Scientist: How does a nanobody grip a site that mixes greasy side chains with polar groups and charges of both signs? The target is the sensory rhodopsin transducer from Aromatoleum aromaticum, and the site lies mostly on strands and loops.

Target sequence: MDPIGKRRWAIAEGYIPPSSPDASYELKSHEAACILNAGDRLAQIKITIFFTDREPAGPYLLTVPPRRTCHLRFDELDNPEPIPVNTPYSSVIESTVPVVVQHTRLDSRQAALALLTTIAYAD

Starting nanobody: QVQLVESGGGLVQPGGSLRLSCAASGFTVSKFLLAWFRQAPGKEREGVSWLSPSGRQRTYVDSVKDRFTISRHNANNTVYLQMNMLKPEDTAIYYCAALDPRAPFSDSYDKYYWGQGTQVTVSS

Structure prediction before any mutation:
Amino acid sequence: MDPIGKRRWAIAEGYIPPSSPDASYELKSHEAACILNAGDRLAQIKITIFFTDREPAGPYLLTVPPRRTCHLRFDELDNPEPIPVNTPYSSVIESTVPVVVQHTRLDSRQAALALLTTIAYAD
Amino acid sequence: QVQLVESGGGLVQPGGSLRLSCAASGFTVSKFLLAWFRQAPGKEREGVSWLSPSGRQRTYVDSVKDRFTISRHNANNTVYLQMNMLKPEDTAIYYCAALDPRAPFSDSYDKYYWGQGTQVTVSS
């Protein structure tokens, strides 16, 4: 099978906003990479986080099974280290098989909620 | 030196349960991608489960999903596979495996460290 997607991706935007008080897990502020593996082989994913004024963090490893999707919250990355809140960052996402990557942010600091999403850059 | 030693295999009736253990040394289990693989007679070794270094993401192949659970215990540097509702098709040698996050990516599993395996037999 010749699956949709690419093996190298970047998200040039990244920022983890503070959550509103009492927000449920789904409504807490977060950044996410949505990773689609439409192929028939397991995807091994490596993420490297870049900052304006320090060396990159990572690598962060995860997997996505064949014919499945993964919604990774960047605020849940903590090994080797957590990504700081209130700090601009970017990410490079590599995969052992072709995947599709989409970026999403929910900002729930106000009751009106703010959501953005973009497709990541594929190389 | 990295070592992985599996235990807990054996003979079990269909529908039964087993818990596999994997004692790790030479690295910290919370820093590596952890996995269980199996190899049935006459078949290629196949991955069955993965646990991310963060411990937050678990991945299973469809044939074992909802029956098998991968876990680890950081204090004793041990990886586990809880196997429930076992079927004759689950009969295989089970291997504990680990991948250094800094290892180069490969389409094969040649960058993983491997245990020697433990036999699981589900009699029918």
């Amino acid at each position: 099978m010749d699956p949709i997607g690419k093996r190298r991706w970047a998200i040039a935007e990244g920022y983890i906003p503070p959550s509103s008080p009492d927000a449920s897990y789904e409504l807490k502020s977060h950044e996410a990479a949505c990773i689609l593996n439409a192929g028939d082989r397991l995807a091994q994913i490596k993420i490297t986080i870049f900052f304006t004024d320090r060396e990159p963090a990572g690598p962060y490893l995860l997997t996505v099974p064949p014919r499945r999707t993964c919604h990774l919250r960047f605020d849940e990355l903590d090994n080797p280290e957590p990504i700081p809140v209130n700090t601009p960052y970017s990410s490079v996402i590599e995969s052992t098989v072709p995947v599709v990557v989409q970026h999403t942010r929910l900002d729930s600091r106000q009751a009106a909620l703010a959501l953005l999403t973009t497709i990541a850059y594929a190389d | 030196q990295v070592q992985l030693v599996e235990s807990g295999g054996g003979l079990v009736q269909p529908g039964g349960s087993l818990r596999l253990s994997c004692a790790a040394s030479g690295f910290t289990v919370s820093k590596f991608l952890l996995a269980w693989f199996r190899q049935a007679p006459g078949k290629e070794r196949e991955g069955v489960s993965w646990l991310s270094p963060s411990g937050r993401q678990r991945t299973y192949v469809d044939s074992v999903k909802d029956r098998f659970t991968i876990s680890r215990h950081n204090a004793n540097n041990t990886v586990y596979l809880q196997m429930n509702m076992l079927k004759p098709e689950d009969t295989a040698i089970y291997y504990c495996a680990a991948l250094d996050p800094r290892a180069p990516f490969s389409d094969s599993y040649d960058k993983y460290y491997w245990g020697q395996g433990t036999q699981v037999t589900v009699s029918s």

Colleague: It has to cover nonpolar surface while finding partners for the polar groups it buries. All the structures and effects we discuss are predictions from a structural model, plausible but unverified. Numbering runs sequentially along each chain, without an antibody scheme. We compare each design with the reference, the best one so far.

Scientist: What does F105D do in the binder's CDR3?

Colleague: Phe105 lies across the target's Gln44, Ile45, Lys46, Leu61, Glu94, Ser95 and Thr96. The mutation is predicted to diminish binding sharply, and no reliable pose emerges. Aspartate probably gives up too much nonpolar surface, and it would bring a negative charge near the target's Glu94.

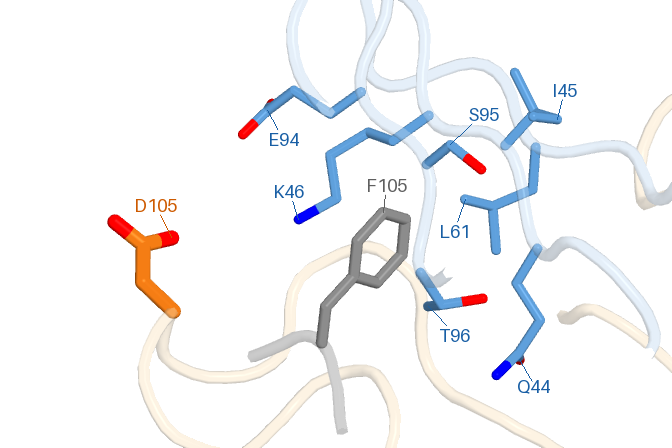
F105D is laid onto the earlier pose, with the old side chain gray, the new one orange, and target residues including Gln44, Ile45, Lys46 and Glu94 blue. In every panel, a dashed line is a polar contact in that particular model; some don't hold up in repeat predictions, and the text doesn't count them.

Scientist: And K31T, in CDR1?

Colleague: Lys31 only grazes the target's Asn79. Predicted binding is essentially unchanged. Threonine makes no lasting contact, which suggests the lysine contributes little. We keep the starting reference.

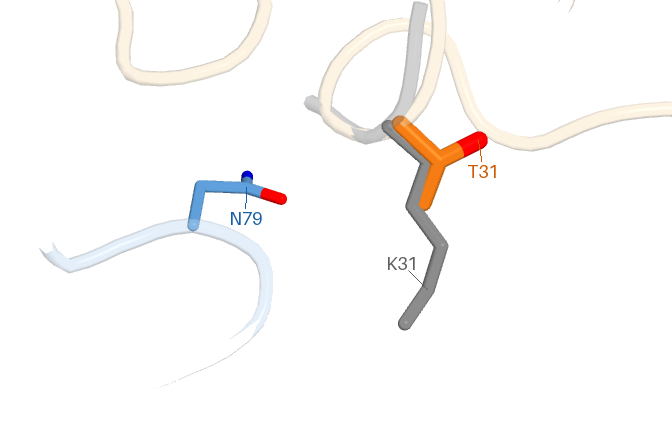
K31T is shown with the target's Asn79.

Scientist: What about R56N+K111P?

Colleague: Arg56 in CDR2 rests against the target's Glu76, hydrogen-bonds to its backbone and forms a salt bridge with Asp78. Lys111 in CDR3 has no stable target contact. The pair is far inferior by the score, with the binding mode left uncertain. Asparagine lacks the reach and charge for that acidic patch, but proline could also distort CDR3, so we cannot assign the blame.

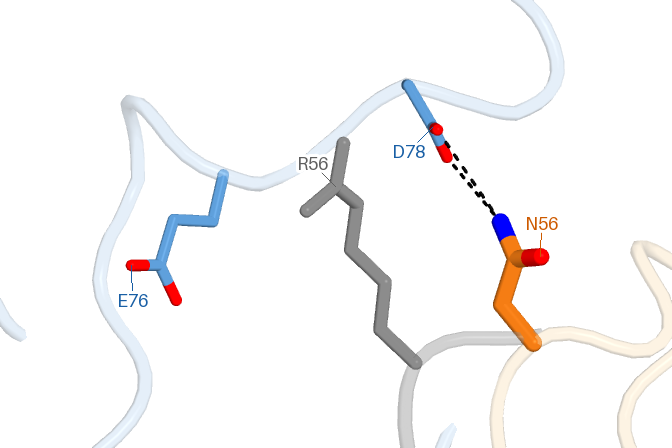
R56N is shown with the target's Glu76 and Asp78.

Scientist: How does L33P fare?

Colleague: Leu33 in CDR1 sits against the target's Thr63. The predicted effect is strongly negative, and the nanobody has no convincing placement. Proline shortens the side chain's reach and removes a backbone NH, so it may disturb both the contact and the local fold.

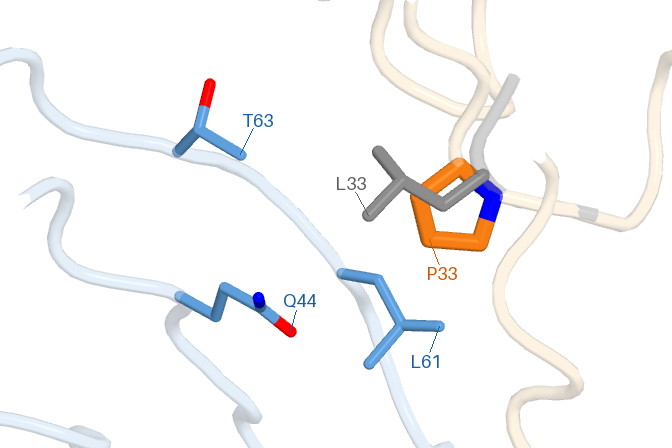
L33P is shown with the target's Gln44, Leu61 and Thr63.

Scientist: What if a proline is replaced, as in P101L?

Colleague: Pro101 in CDR3 touches the target's Leu61. Predicted binding is much weaker, with no dependable pose. Leucine is also nonpolar, so the likely loss is the ring's compact shape or its restraint on the loop.

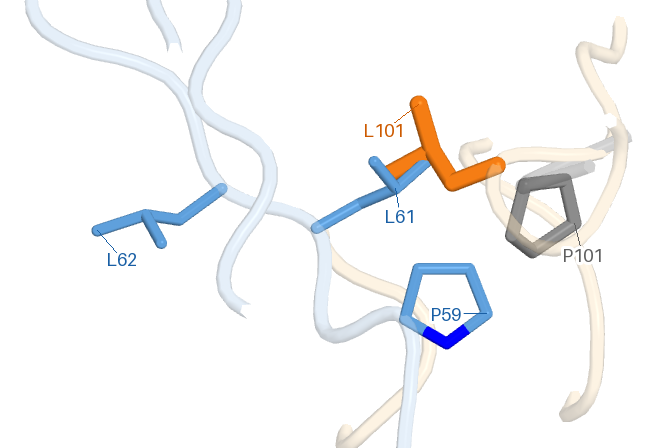
P101L is laid onto the earlier pose beside the target's Pro59, Leu61 and Leu62.

Scientist: What happens with S106H+D107N, also in CDR3?

Colleague: Ser106 skims the target's Gln44 and Thr96, while Asp107 makes salt bridges to the target's Arg7 and Arg41. Together the mutations are predicted to weaken binding greatly, and the model cannot settle on a complex. Losing the negative charge is a plausible cause, though the bulkier histidine could contribute.

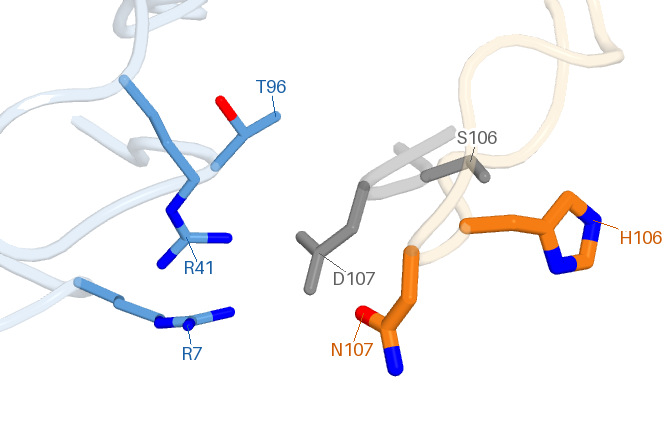
S106H+D107N is laid onto the earlier pose near the target's Arg7, Arg41 and Thr96.

Scientist: And R102N+S106T in the same loop?

Colleague: Arg102 leans on the target's Pro59, and Ser106 has its light contact with Gln44 and Thr96. This design is predicted to boost binding and becomes the reference. Asn102 only brushes Pro59, and Thr106 touches the same neighbors as lightly as serine does. The contacts don't explain the gain, and neither mutation can be credited alone.

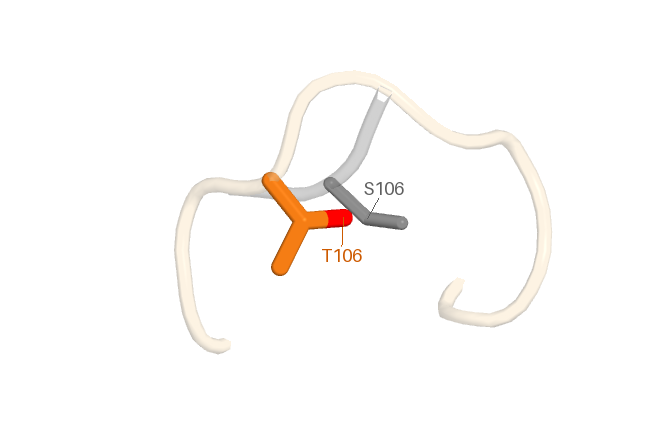
S106T is shown, with no target residue close enough to be drawn.

Scientist: What does L33I do on that background?

Colleague: It replaces the binder leucine next to the target's Thr63 with its isomer. The design is far inferior by the score and yields no trustworthy pose. Isoleucine branches closer to the backbone, which may crowd its neighbors. Taken with proline, this suggests the position needs leucine's particular shape.

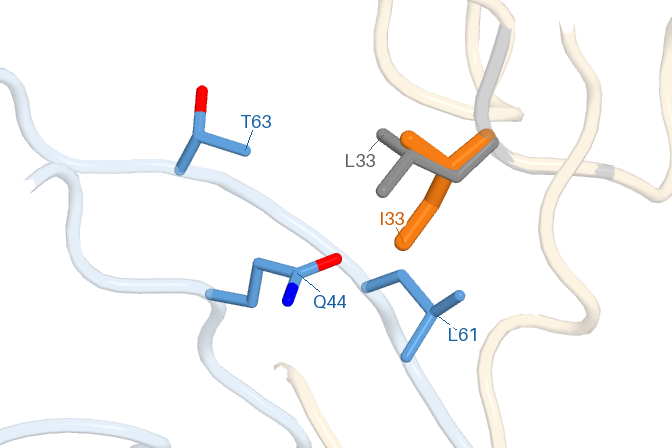
L33I is laid onto the earlier pose beside the target's Gln44, Leu61 and Thr63.

Scientist: How about Q57N, in CDR2?

Colleague: Gln57 contacts the target's Leu62 and Thr63, hydrogen-bonding to both the backbone and side chain of Thr63. Predicted binding is stronger, so we carry the mutation forward. Asn57 keeps those hydrogen bonds and the Leu62 contact, though it no longer presses against Thr63. A shorter amide may make the same bonds with less flexibility to give up.

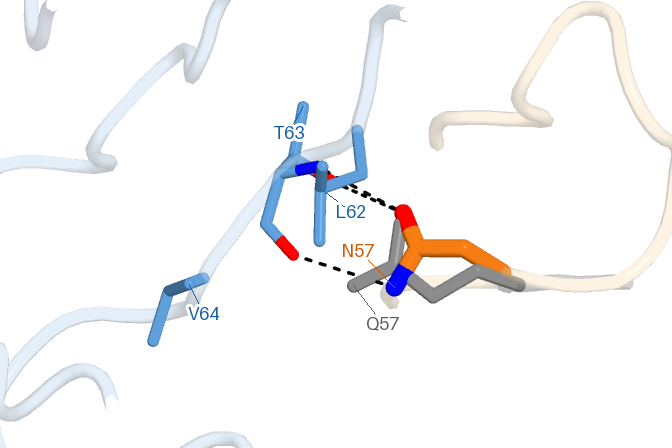
Q57N is shown with the target's Leu62, Thr63 and Val64.

Scientist: What comes of Y112N?

Colleague: Tyr112 in CDR3 lies against the target's Gln44 and hydrogen-bonds to it. Here the predicted effect is large and negative. Asn112 has no stable contact, and the binder's Pro101 loses the target's Leu61. Gains elsewhere do not compensate: the binder's Leu33 meets Gln44, Arg56 bonds to the Glu76 backbone, and the Ala103 backbone bonds to Lys46. Asparagine is probably too short to do tyrosine's job.

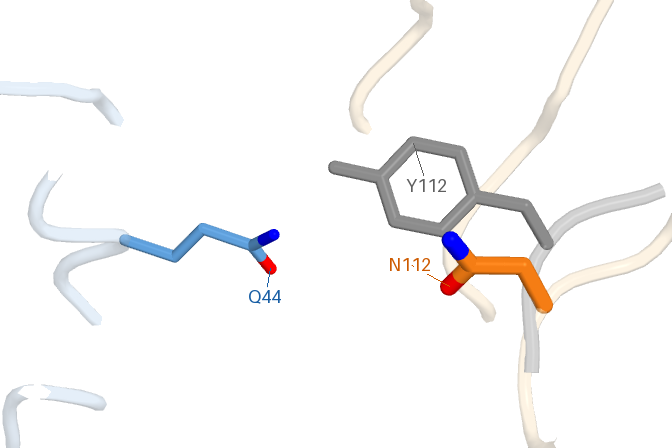
Y112N is shown with the target's Gln44.

Scientist: And L99T?

Colleague: Leu99 in CDR3 has only a glancing contact with the target's Gln44. The mutation is predicted to diminish binding substantially. Thr99 loses that touch, while the binder's Leu33 moves against Gln44. Such small contact changes hardly account for the result. Leucine may instead support the loop from within.

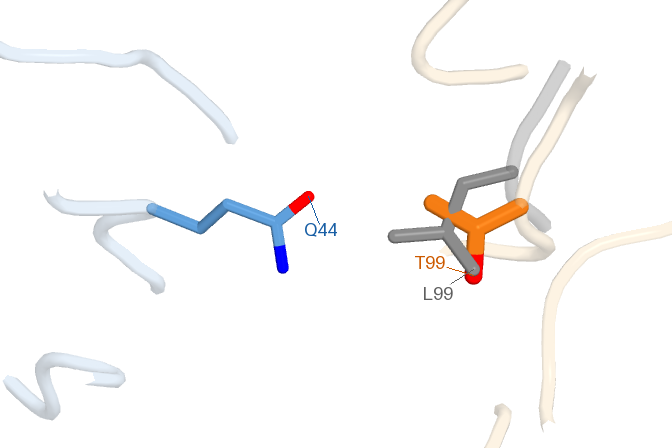
L99T is shown with the target's Gln44.

Scientist: What does F105L give?

Colleague: In the reference, Phe105 covers the target's Gln44, Ile45, Lys46, Glu94, Ser95 and Thr96. Leucine is superior by the score, and this design becomes the reference. Leu105 keeps those contacts except Glu94 and Ser95. The backbones of the binder's Pro101 and Ala103 now hydrogen-bond to the target's Lys46, and the binder's Arg56 bonds to the Glu76 backbone. A smaller side chain that stays nonpolar, unlike aspartate, may let the loop settle more snugly.

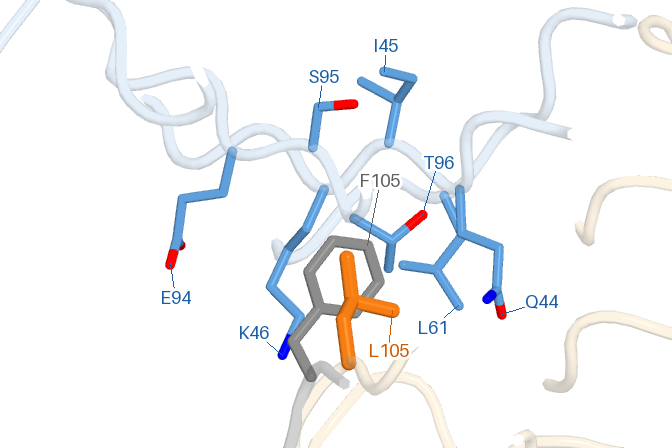
F105L is shown with target residues including Gln44, Ile45, Lys46, Glu94 and Thr96.

Scientist: Then what about L105S+Y112W?

Colleague: Leu105 covers the target's Gln44, Ile45, Lys46 and Thr96, and Tyr112 has its contact and hydrogen bond with Gln44. Predicted binding is far weaker. Ser105 only skims Lys46, Glu94 and Thr96, and Trp112 just grazes Gln44. The binder also loses the Leu33 contact with Leu61, the Thr59 bond to the Thr63 backbone, and the Pro101 bond to Lys46. Serine probably covers too little, and tryptophan lacks the hydroxyl, but their effects cannot be separated.

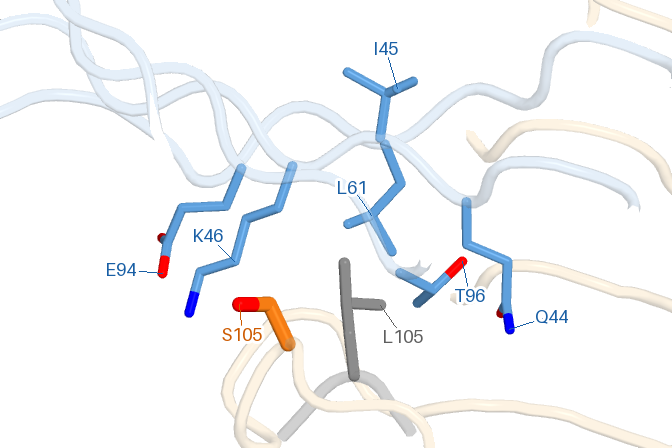
L105S is shown with target residues including Gln44, Ile45, Lys46 and Thr96.

Scientist: How does S54G affect CDR2?

Colleague: Ser54 lightly touches the target's Asp78 and Asn79. The predicted effect is about neutral, so the reference stays. Gly54 still brushes Asn79, and the binder's Arg56 gains contact with Asp78. Meanwhile the binder's Pro53 loses its backbone bond to Asn79, and Pro101 loses the target's Pro59. These shifts may roughly cancel.

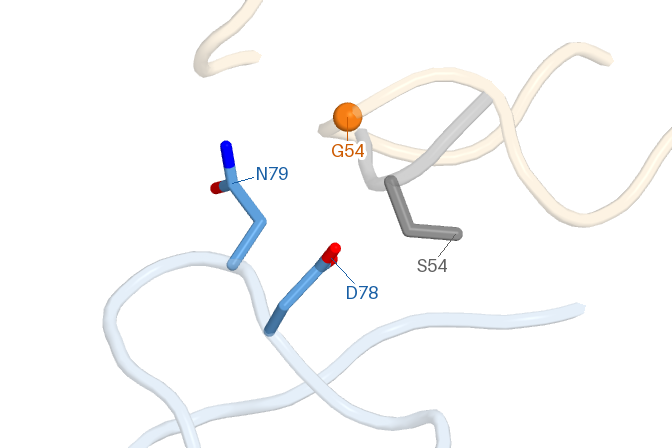
S54G is shown with the target's Asp78 and Asn79.

Scientist: What does L33I do in the present reference?

Colleague: Leu33 now meets both Leu61 and Thr63 of the target. Isoleucine is again predicted to weaken binding severely, leaving the pose unresolved. The same result on a different background supports the inference that side-chain shape matters here.

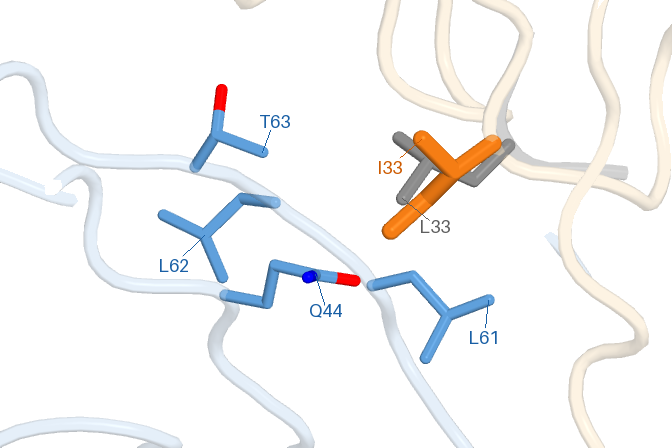
L33I is shown with the target's Gln44, Leu61, Leu62 and Thr63.

Scientist: And D107R?

Colleague: In this reference, the binder's Asp107 forms a salt bridge with the target's Arg41. The reversal is far inferior by the score, with no reliable complex. It likely turns attraction into repulsion. That fits the earlier design containing Asn107, which also lacks the negative charge.

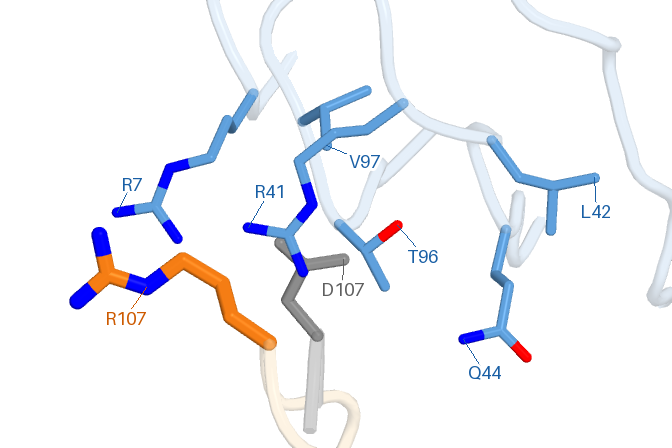
D107R is shown with target residues including Arg7, Arg41 and Gln44.

Scientist: Which design comes out best overall?

Colleague: The one carrying Q57N+R102N+F105L+S106T. Its predicted binding is much stronger than the start's, and its interface is modelled with confidence.

Final nanobody: QVQLVESGGGLVQPGGSLRLSCAASGFTVSKFLLAWFRQAPGKEREGVSWLSPSGRNRTYVDSVKDRFTISRHNANNTVYLQMNMLKPEDTAIYYCAALDPNAPLTDSYDKYYWGQGTQVTVSS

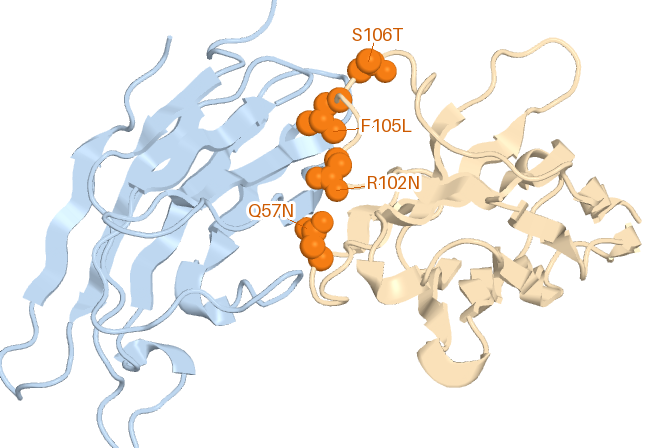
The whole final complex is shown with the target pale blue, the binder pale orange, and side chains that differ from the start as orange spheres.

Scientist: So what does this target want from a binder?

Colleague: Along the target's strand from Leu61 to Thr63, the predictions favor closely fitted nonpolar groups beside hydrogen-bonding ones. That means leucine at binder position 33, proline at 101 and a short amide at 57. The binder's Trp50, Pro53 and Thr59 add contacts there, though none is varied.

Over the target's Gln44 to Lys46, they favor a nonpolar side chain at binder position 105, with leucine ahead of phenylalanine. They also favor tyrosine at 112 to meet Gln44, leucine at 99, and a CDR3 backbone placed to bond with Lys46.

The charges pair up too. The binder's Asp107 faces the target's Arg41, Arg56 faces Asp78, and the framework's Asp62 faces Arg68, although only position 107 is changed on its own.

Binder positions 31 and 54 tolerate the smaller residues tried. The predictions argue against proline or isoleucine at 33, leucine at 101, small polar side chains at 99, 105 or 112, and a positive charge at 107.